Mutations in a nanobody designed against PilH

The target was PilH from Breoghania, a two-component response regulator associated with twitching motility. The site was a mostly helical surface combining aromatic, aliphatic and charged side chains. No binding was measured, and all structures and outcomes described here were computed.

Target sequence: MATALIVDDDPDWLTLIEIVLGKEGMGTMKCTEGRGAFDVARMEHPDLIILDVFMPGVDGFQLLWQLQNTPETKEIPIVMVSSRDSVMDVSWGERLGAFTYISKNAPFKELAPLLAEAASAALSAAAQDRMSDAG

Starting nanobody sequence: QVQLQESGGGLVQAGGSLRLSCAASGRGIIIPAMGWYRQAPGKERELVATIRKDGITKYADSVRGRFTIARDNAKNTVYLQMNSLNPEDTAVYYCNALVYDIVLQKIFEYWGQGTQVTVSS

The two are predicted to dock like this:
């Protein structure tokens, strides 16, 4: 069973994302504060991280890069889910290593299947990359 | 404290080629991403191409197949090879970098001053 770490300061969003991923058969861990999320990822080694950009005291783009630039966590795919969805915000996410970027501003009917698909795709891509790196 | 120095712009005839370079300078810098944007007179600045430290690239549809972005991580330098140029490629081309500041633990965005590319018919 794959496990996702959800990093978001909004408890409603934590619950919504947990429900979507739970329907996909995933276990979840939740961080309501961005501070400490890096240490949780290092200690627990989730298979996937769902990451918000705007959080008190932590820049989500900084955390994204930190996770992607640290050996213990660089293989963990990261899906950004954020209300920050300008062209530049999406571009920063991609350029800093996010697997994909999903807007919170989409209706739930649209967001839920996008998130489920992104989580599945991210897990599949990570598994393939590990096989390629073994060669 | 980070500076982007661009070179390689100029005047070229349609069908010609140019190679842009942009070197990032600064001590103890990590550059997750570099790229090229352009702005033609009367238009908004637009993406041309980006490249990540791990080599993954993205191109605007208008330049795909004609332009190639590459980077030398050891020199913190990004290149843009522009082939089959046409007058619509005339613009000021700006180097861009996302830079991680280890001390501040933040990502900052830097822009070059721009280099003019002019494609005559």
């Amino acid at each position: 069973m794959a496990t996702a770490l959800i990093v978001d300061d909004d408890p409603d969003w934590l619950t919504l994302i947990e429900i979507v991923l739970g329907k996909e058969g995933m276990g979840t861990m939740k961080c309501t504060e961005g501070r400490g999320a890096f240490d949780v990822a290092r200690m627990e080694h989730p298979d996937l991280i769902i990451l918000d950009v705007f959080m008190p005291g932590v820049d989500g783009f900084q955390l994204l890069w930190q996770l992607q630039n640290t050996p213990e966590t660089k293989e963990i795919p990261i899906v950004m889910v954020s209300s920050r969805d300008s062209v530049m915000d999406v571009s920063w996410g991609e350029r800093l290593g996010a697997f994909t970027y999903i807007s919170k501003n989409a209706p739930f009917k649209e967001l839920a299947p996008l998130l489920a698909e992104a989580a599945s795709a991210a897990l599949s891509a990570a598994a393939q990359d590990r096989m390629s790196d073994a060669g | 404290q980070v500076q982007l120095q661009e070179s390689g712009g100029g005047l070229v005839q349609a069908g010609g080629s140019l190679r842009l370079s942009c070197a990032a300078s600064g001590r103890g810098i990590i550059i997750p991403a570099m790229g090229w944007y352009r702005q033609a007179p009367g238009k908004e600045r637009e993406l041309v191409a980006t490249i990540r430290k791990d080599g993954i690239t993205k191109y605007a549809d208008s330049v795909r197949g004609r332009f190639t972005i590459a980077r030398d991580n050891a020199k913190n330098t990004v290149y843009l090879q522009m082939n089959s140029l046409n007058p619509e490629d005339t613009a000021v081309y700006y180097c861009n970098a996302l830079v991680y500041d280890i001390v501040l633990q933040k990502i900052f965005e830097y822009w070059g001053q721009g280099t003019q590319v002019t494609v005559s018919s």

The site comprised the target's helical residues F61, Q62, W65, M88, S91, W92, E94, R95 and L96, and loop residues D59 and G97. Both chains are numbered sequentially, with no antibody numbering scheme. Each step mutated the best nanobody so far, called the parent.

The first step combined A33I, R52N and L98M. A33 in CDR1 and R52 in CDR2 had rested against target R95, and L98 in CDR3 against target W92, R95 and L96. The mutations were predicted to destabilize the complex and were discarded. The nanobody shifted pose, with I33 and N52 meeting target D12, and M98 meeting target L16 and F108. Changing several partners of R95 at once may have undermined the original fit.

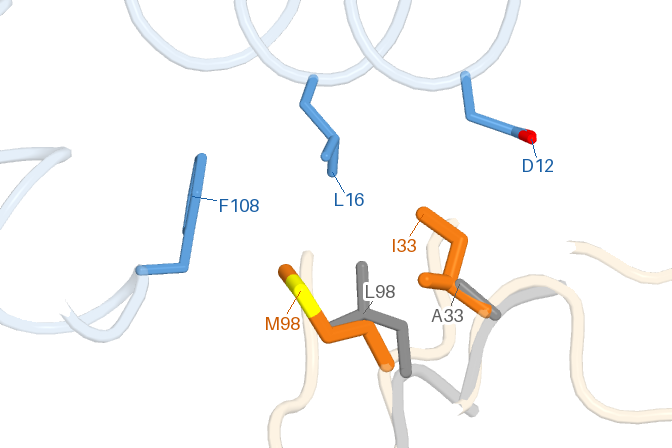
L98M and A33I near target D12, L16 and F108, with the old binder laid onto the new pose, old side chains gray, new ones orange and target residues blue. In every panel, a dashed line is a polar contact in that particular model; the text goes by what most predictions agree on, which may be fewer bonds.

The next step made I30V, L98I and Y100L. I30 in CDR1 had grazed target W65, Y100 in CDR3 had packed against it, and L98 had lain against target W92, R95 and L96. The variant was predicted to be a much poorer binder and was dropped. It had no reliable pose. All three positions stayed hydrophobic, so side-chain shape may have mattered.

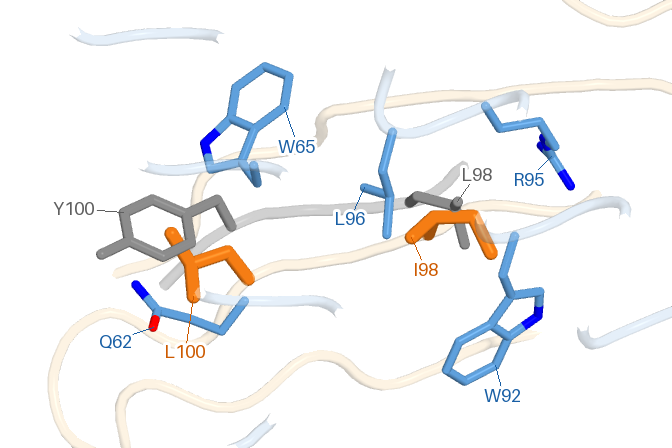
L98I and Y100L with target Q62, W65, W92, R95 and L96.

K58M, L98V and Y100S followed. K58 in CDR2 had formed a salt bridge with target E94, while L98 and Y100 had covered target W92 and W65, respectively. Predicted binding was far worse, and the parent was kept. The model could not place the variant with confidence. Losing both a charge pair and nonpolar surface was a plausible cause.

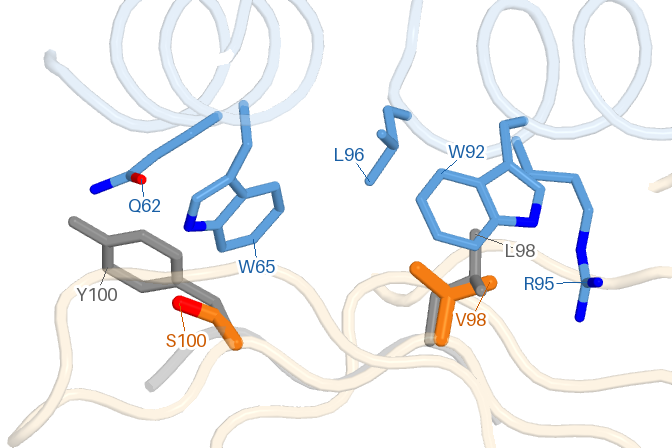
L98V and Y100S with target Q62, W65, W92, R95 and L96.

A33D alone replaced the methyl group that lay against target R95. Modelled engagement of the target waned sharply, and the mutation was rejected. No dependable pose emerged. Although aspartate can pair with arginine, this position may have been too confined for a carboxylate, which is costly to strip of water.

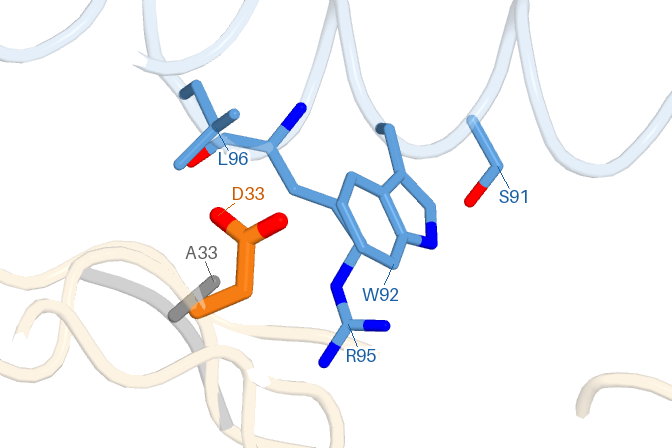
A33D laid onto the earlier design's pose, with target S91, W92, R95 and L96.

G35L, L98G and Y100K came next. G35 in CDR1 had lightly touched target R95, L98 had contacted target W92, R95 and L96, and Y100 had rested on target W65. Expected binding got much worse, so the parent stood. The pose was uncertain. Added bulk near R95 or the missing leucine at 98 could have been responsible.

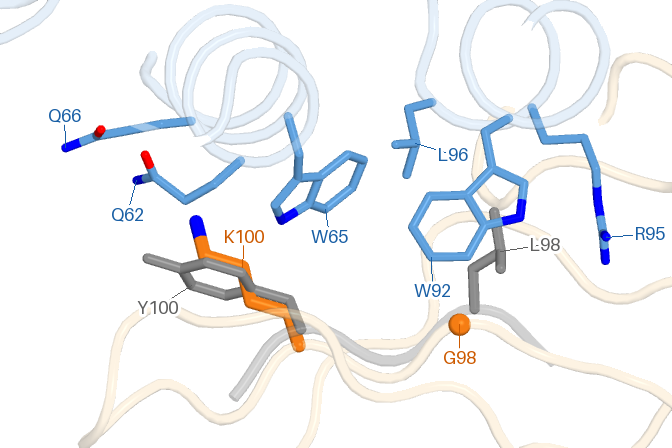
L98G and Y100K laid onto the earlier design's pose, with target Q62, W65, Q66, W92, R95 and L96.

A33S also changed only the alanine beside target R95. It was predicted to stabilize the complex and became the parent. S33 kept the packing and added a hydrogen bond to R95. Its hydroxyl was probably small enough to fit and, unlike aspartate, offered a polar partner without a charge to bury.

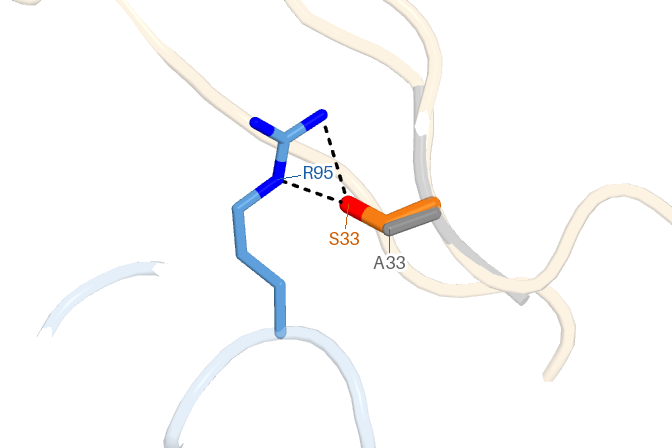
A33S with target R95.

The next step made Y100L, V103I and K106R in CDR3. Y100 had packed against target W65, whereas V103 and K106 had no persistent contacts. The variant was predicted to be a better binder and was carried forward. L100 only brushed target Q62 and W65, I103 remained uninvolved, and R106 lay against target D59. Binder Q105 gained a hydrogen bond to target Q62, and the backbone of binder I107 gained one to D59, although I107 left W65. Binder K58 also packed against target E94. The loop had apparently settled toward D59 and Q62, but no single mutation could be credited. Y100L, part of an earlier rejected set, was tolerated here.

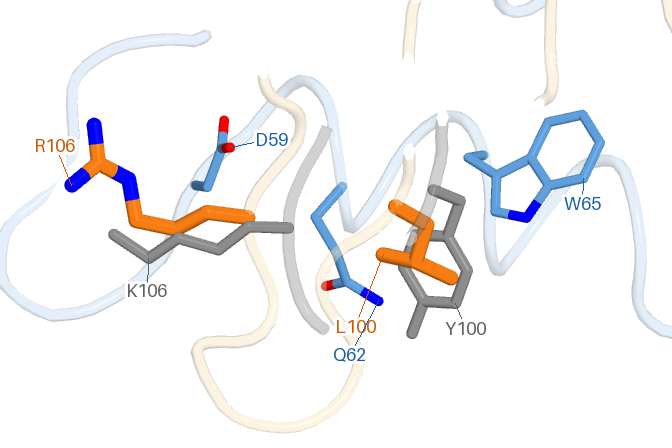
Y100L and K106R with target D59, Q62 and W65.

N96S, A97G and E109A also lay in CDR3. N96 had hydrogen-bonded to target R95, A97 had skimmed it, and E109 had packed and hydrogen-bonded with target W92. Computed binding was far worse, and the set was discarded. No convincing pose was found. The shorter side chains probably gave up polar contacts, and glycine may have loosened the base of the loop.

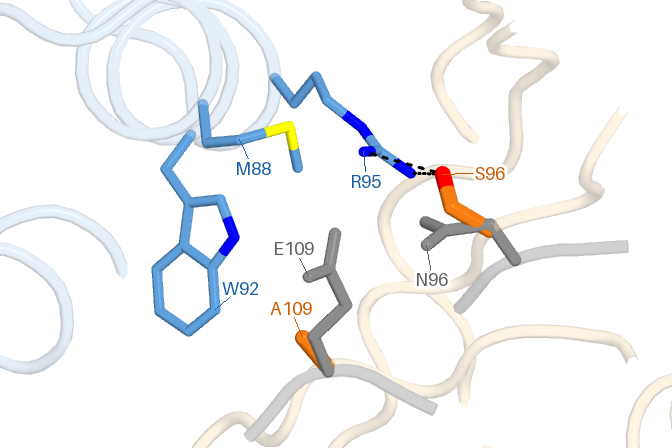
E109A and N96S with target M88, W92 and R95.

S33D, Q105N and F108H were then combined. S33 had hydrogen-bonded to target R95 and Q105 to target Q62, while binder F108 had grazed target W92. Predicted engagement waned greatly, and the parent was retained. In a different pose, D33 lay against target P107 and F108 and hydrogen-bonded to the backbone of target F108 and K109. N105 brushed target I19, and H108 had no lasting contact. As with A33D, aspartate appeared ill-suited to the space beside R95.

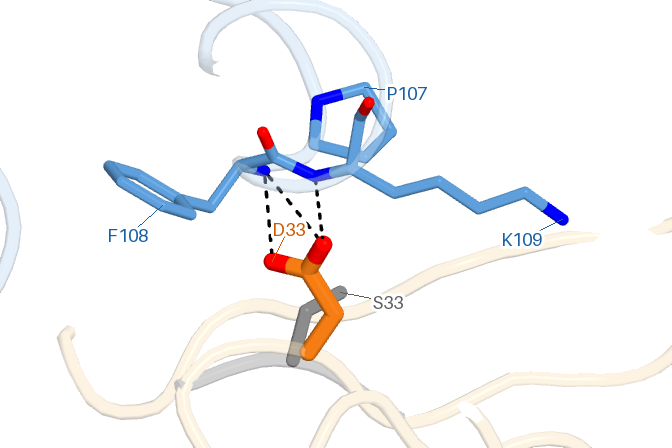
S33D with target P107, F108 and K109, the old binder laid onto the new pose.

P32S, S33Y and A97G followed. P32 in CDR1 had packed against target W65 and L96, S33 had hydrogen-bonded to target R95, and A97 had lightly touched R95. Expected binding got much worse, and the variant was dropped. It could not be placed reliably. Tyrosine may have crowded R95, while serine lacked the nonpolar ring of proline.

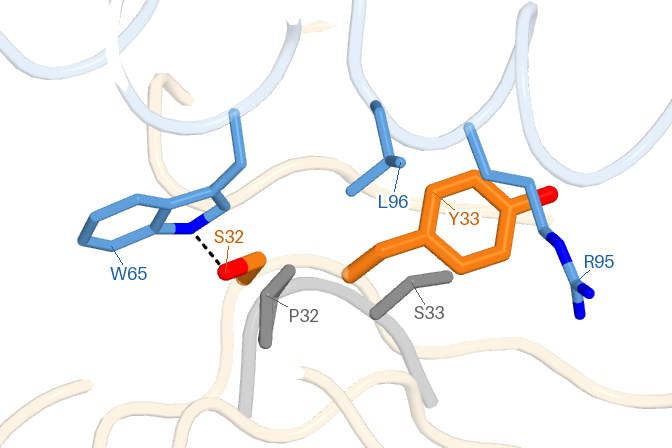
P32S and S33Y with target W65, R95 and L96.

The next step made L100M, R106N and F108Y. L100 had brushed target Q62 and W65, R106 had rested on target D59, and binder F108 had grazed target W92. The set was predicted to destabilize the complex strongly and was rejected. M100 packed more fully on Q62 and W65, and N106 and Y108 kept their predecessors' contacts, but binder Q105 lost its hydrogen bond to Q62. That loss and the removal of a positive charge near D59 may have contributed, though the contacts did not fully explain so large a drop.

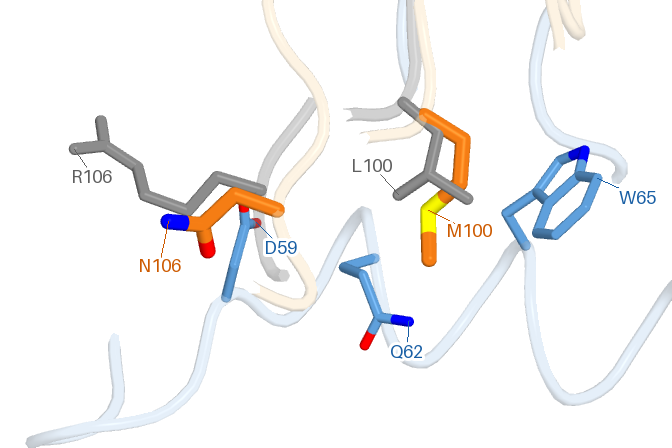
L100M and R106N with target D59, Q62 and W65.

P32G alone removed the ring that lay against target W65 and L96. The variant was predicted to be a much poorer binder and was not kept. G32 made only faint contact with W65. Binder I107 regained W65, but binder K58 and R106 lost their packing on target E94 and D59. Proline probably both filled this hydrophobic patch and stiffened CDR1.

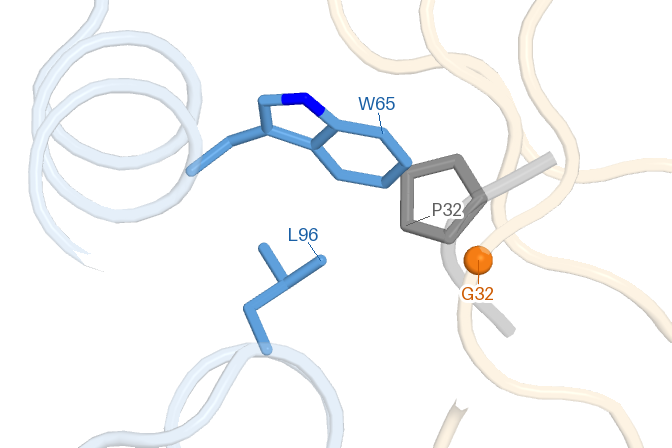
P32G with target W65 and L96.

G28N, T50L and K53R came next. G28 in CDR1 had no persistent contact, while in CDR2 T50 had packed against target R95 and K53 against target W65. Predicted binding was better, and this variant became the parent. N28 stayed out of contact, L50 packed on R95, and R53 only skimmed W65. Hydrogen bonds were lost from binder Y37 to R95 and from binder E109 to target W92. Leucine may have better covered the aliphatic stem of R95, but the contacts did not clearly explain the gain.

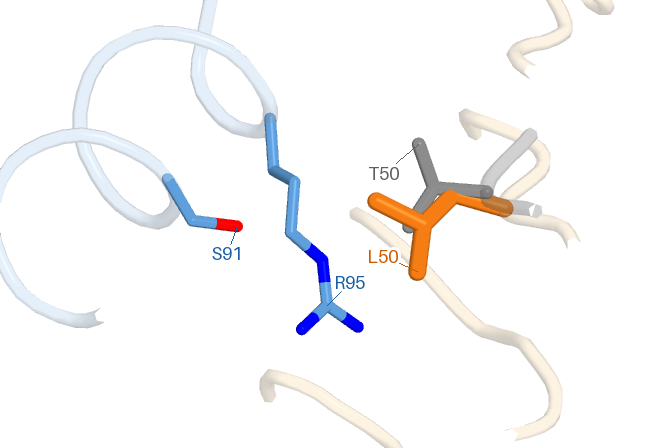
T50L with target S91 and R95.

S33G alone removed the side chain that packed and hydrogen-bonded with target R95. Modelled engagement waned steeply, and serine was retained. G33 scarcely reached R95. Small size was therefore not enough, and this position appeared to need both the packing and the hydroxyl for the best fit.

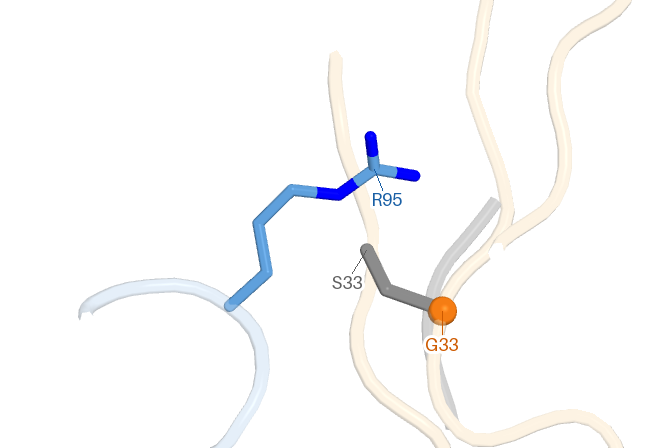
S33G with target R95.

P32V, K58V and F108M were then combined. P32 had contacted target W65 and L96, K58 had paired with target E94, and binder F108 had grazed target W92. Expected binding got far worse, and the parent stood. The variant had no trustworthy pose. Loss of the proline ring or the salt bridge could have accounted for this.

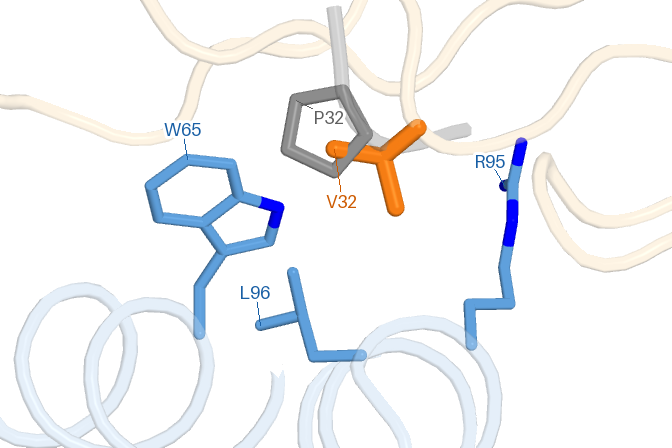
P32V with target W65, R95 and L96.

The best design carried G28N, A33S, T50L, K53R, Y100L, V103I and K106R. It was predicted to bind far better than the starting nanobody, with a confidently modelled interface.

Final nanobody sequence: QVQLQESGGGLVQAGGSLRLSCAASGRNIIIPSMGWYRQAPGKERELVALIRRDGITKYADSVRGRFTIARDNAKNTVYLQMNSLNPEDTAVYYCNALVLDIILQRIFEYWGQGTQVTVSS

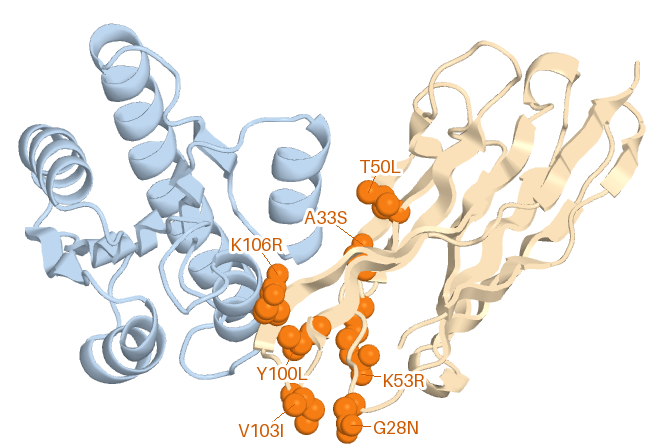
The final complex, with the target pale blue, the binder pale orange and side chains that differ from the start as orange spheres.

Overall, the predictions favored a binder that surrounds target R95, with hydrogen bonds from S33 and N96 and packing from L50, R52 and L98. They favored nonpolar cover for target W65, W92 and L96, supplied by binder I30, P32, L98, L100 and I107, with E109 also against W92. At the edges, the preferred design paired binder K58 with target E94, Q105 with target Q62, and the I107 backbone with target D59. Single mutations gave the firmest guidance, favoring serine over alanine, glycine or aspartate at 33, and proline over glycine at 32. Bulky residues at 33 and replacements of K58, N96, L98, Q105 or E109 also appeared best avoided, although these were tested only alongside other mutations.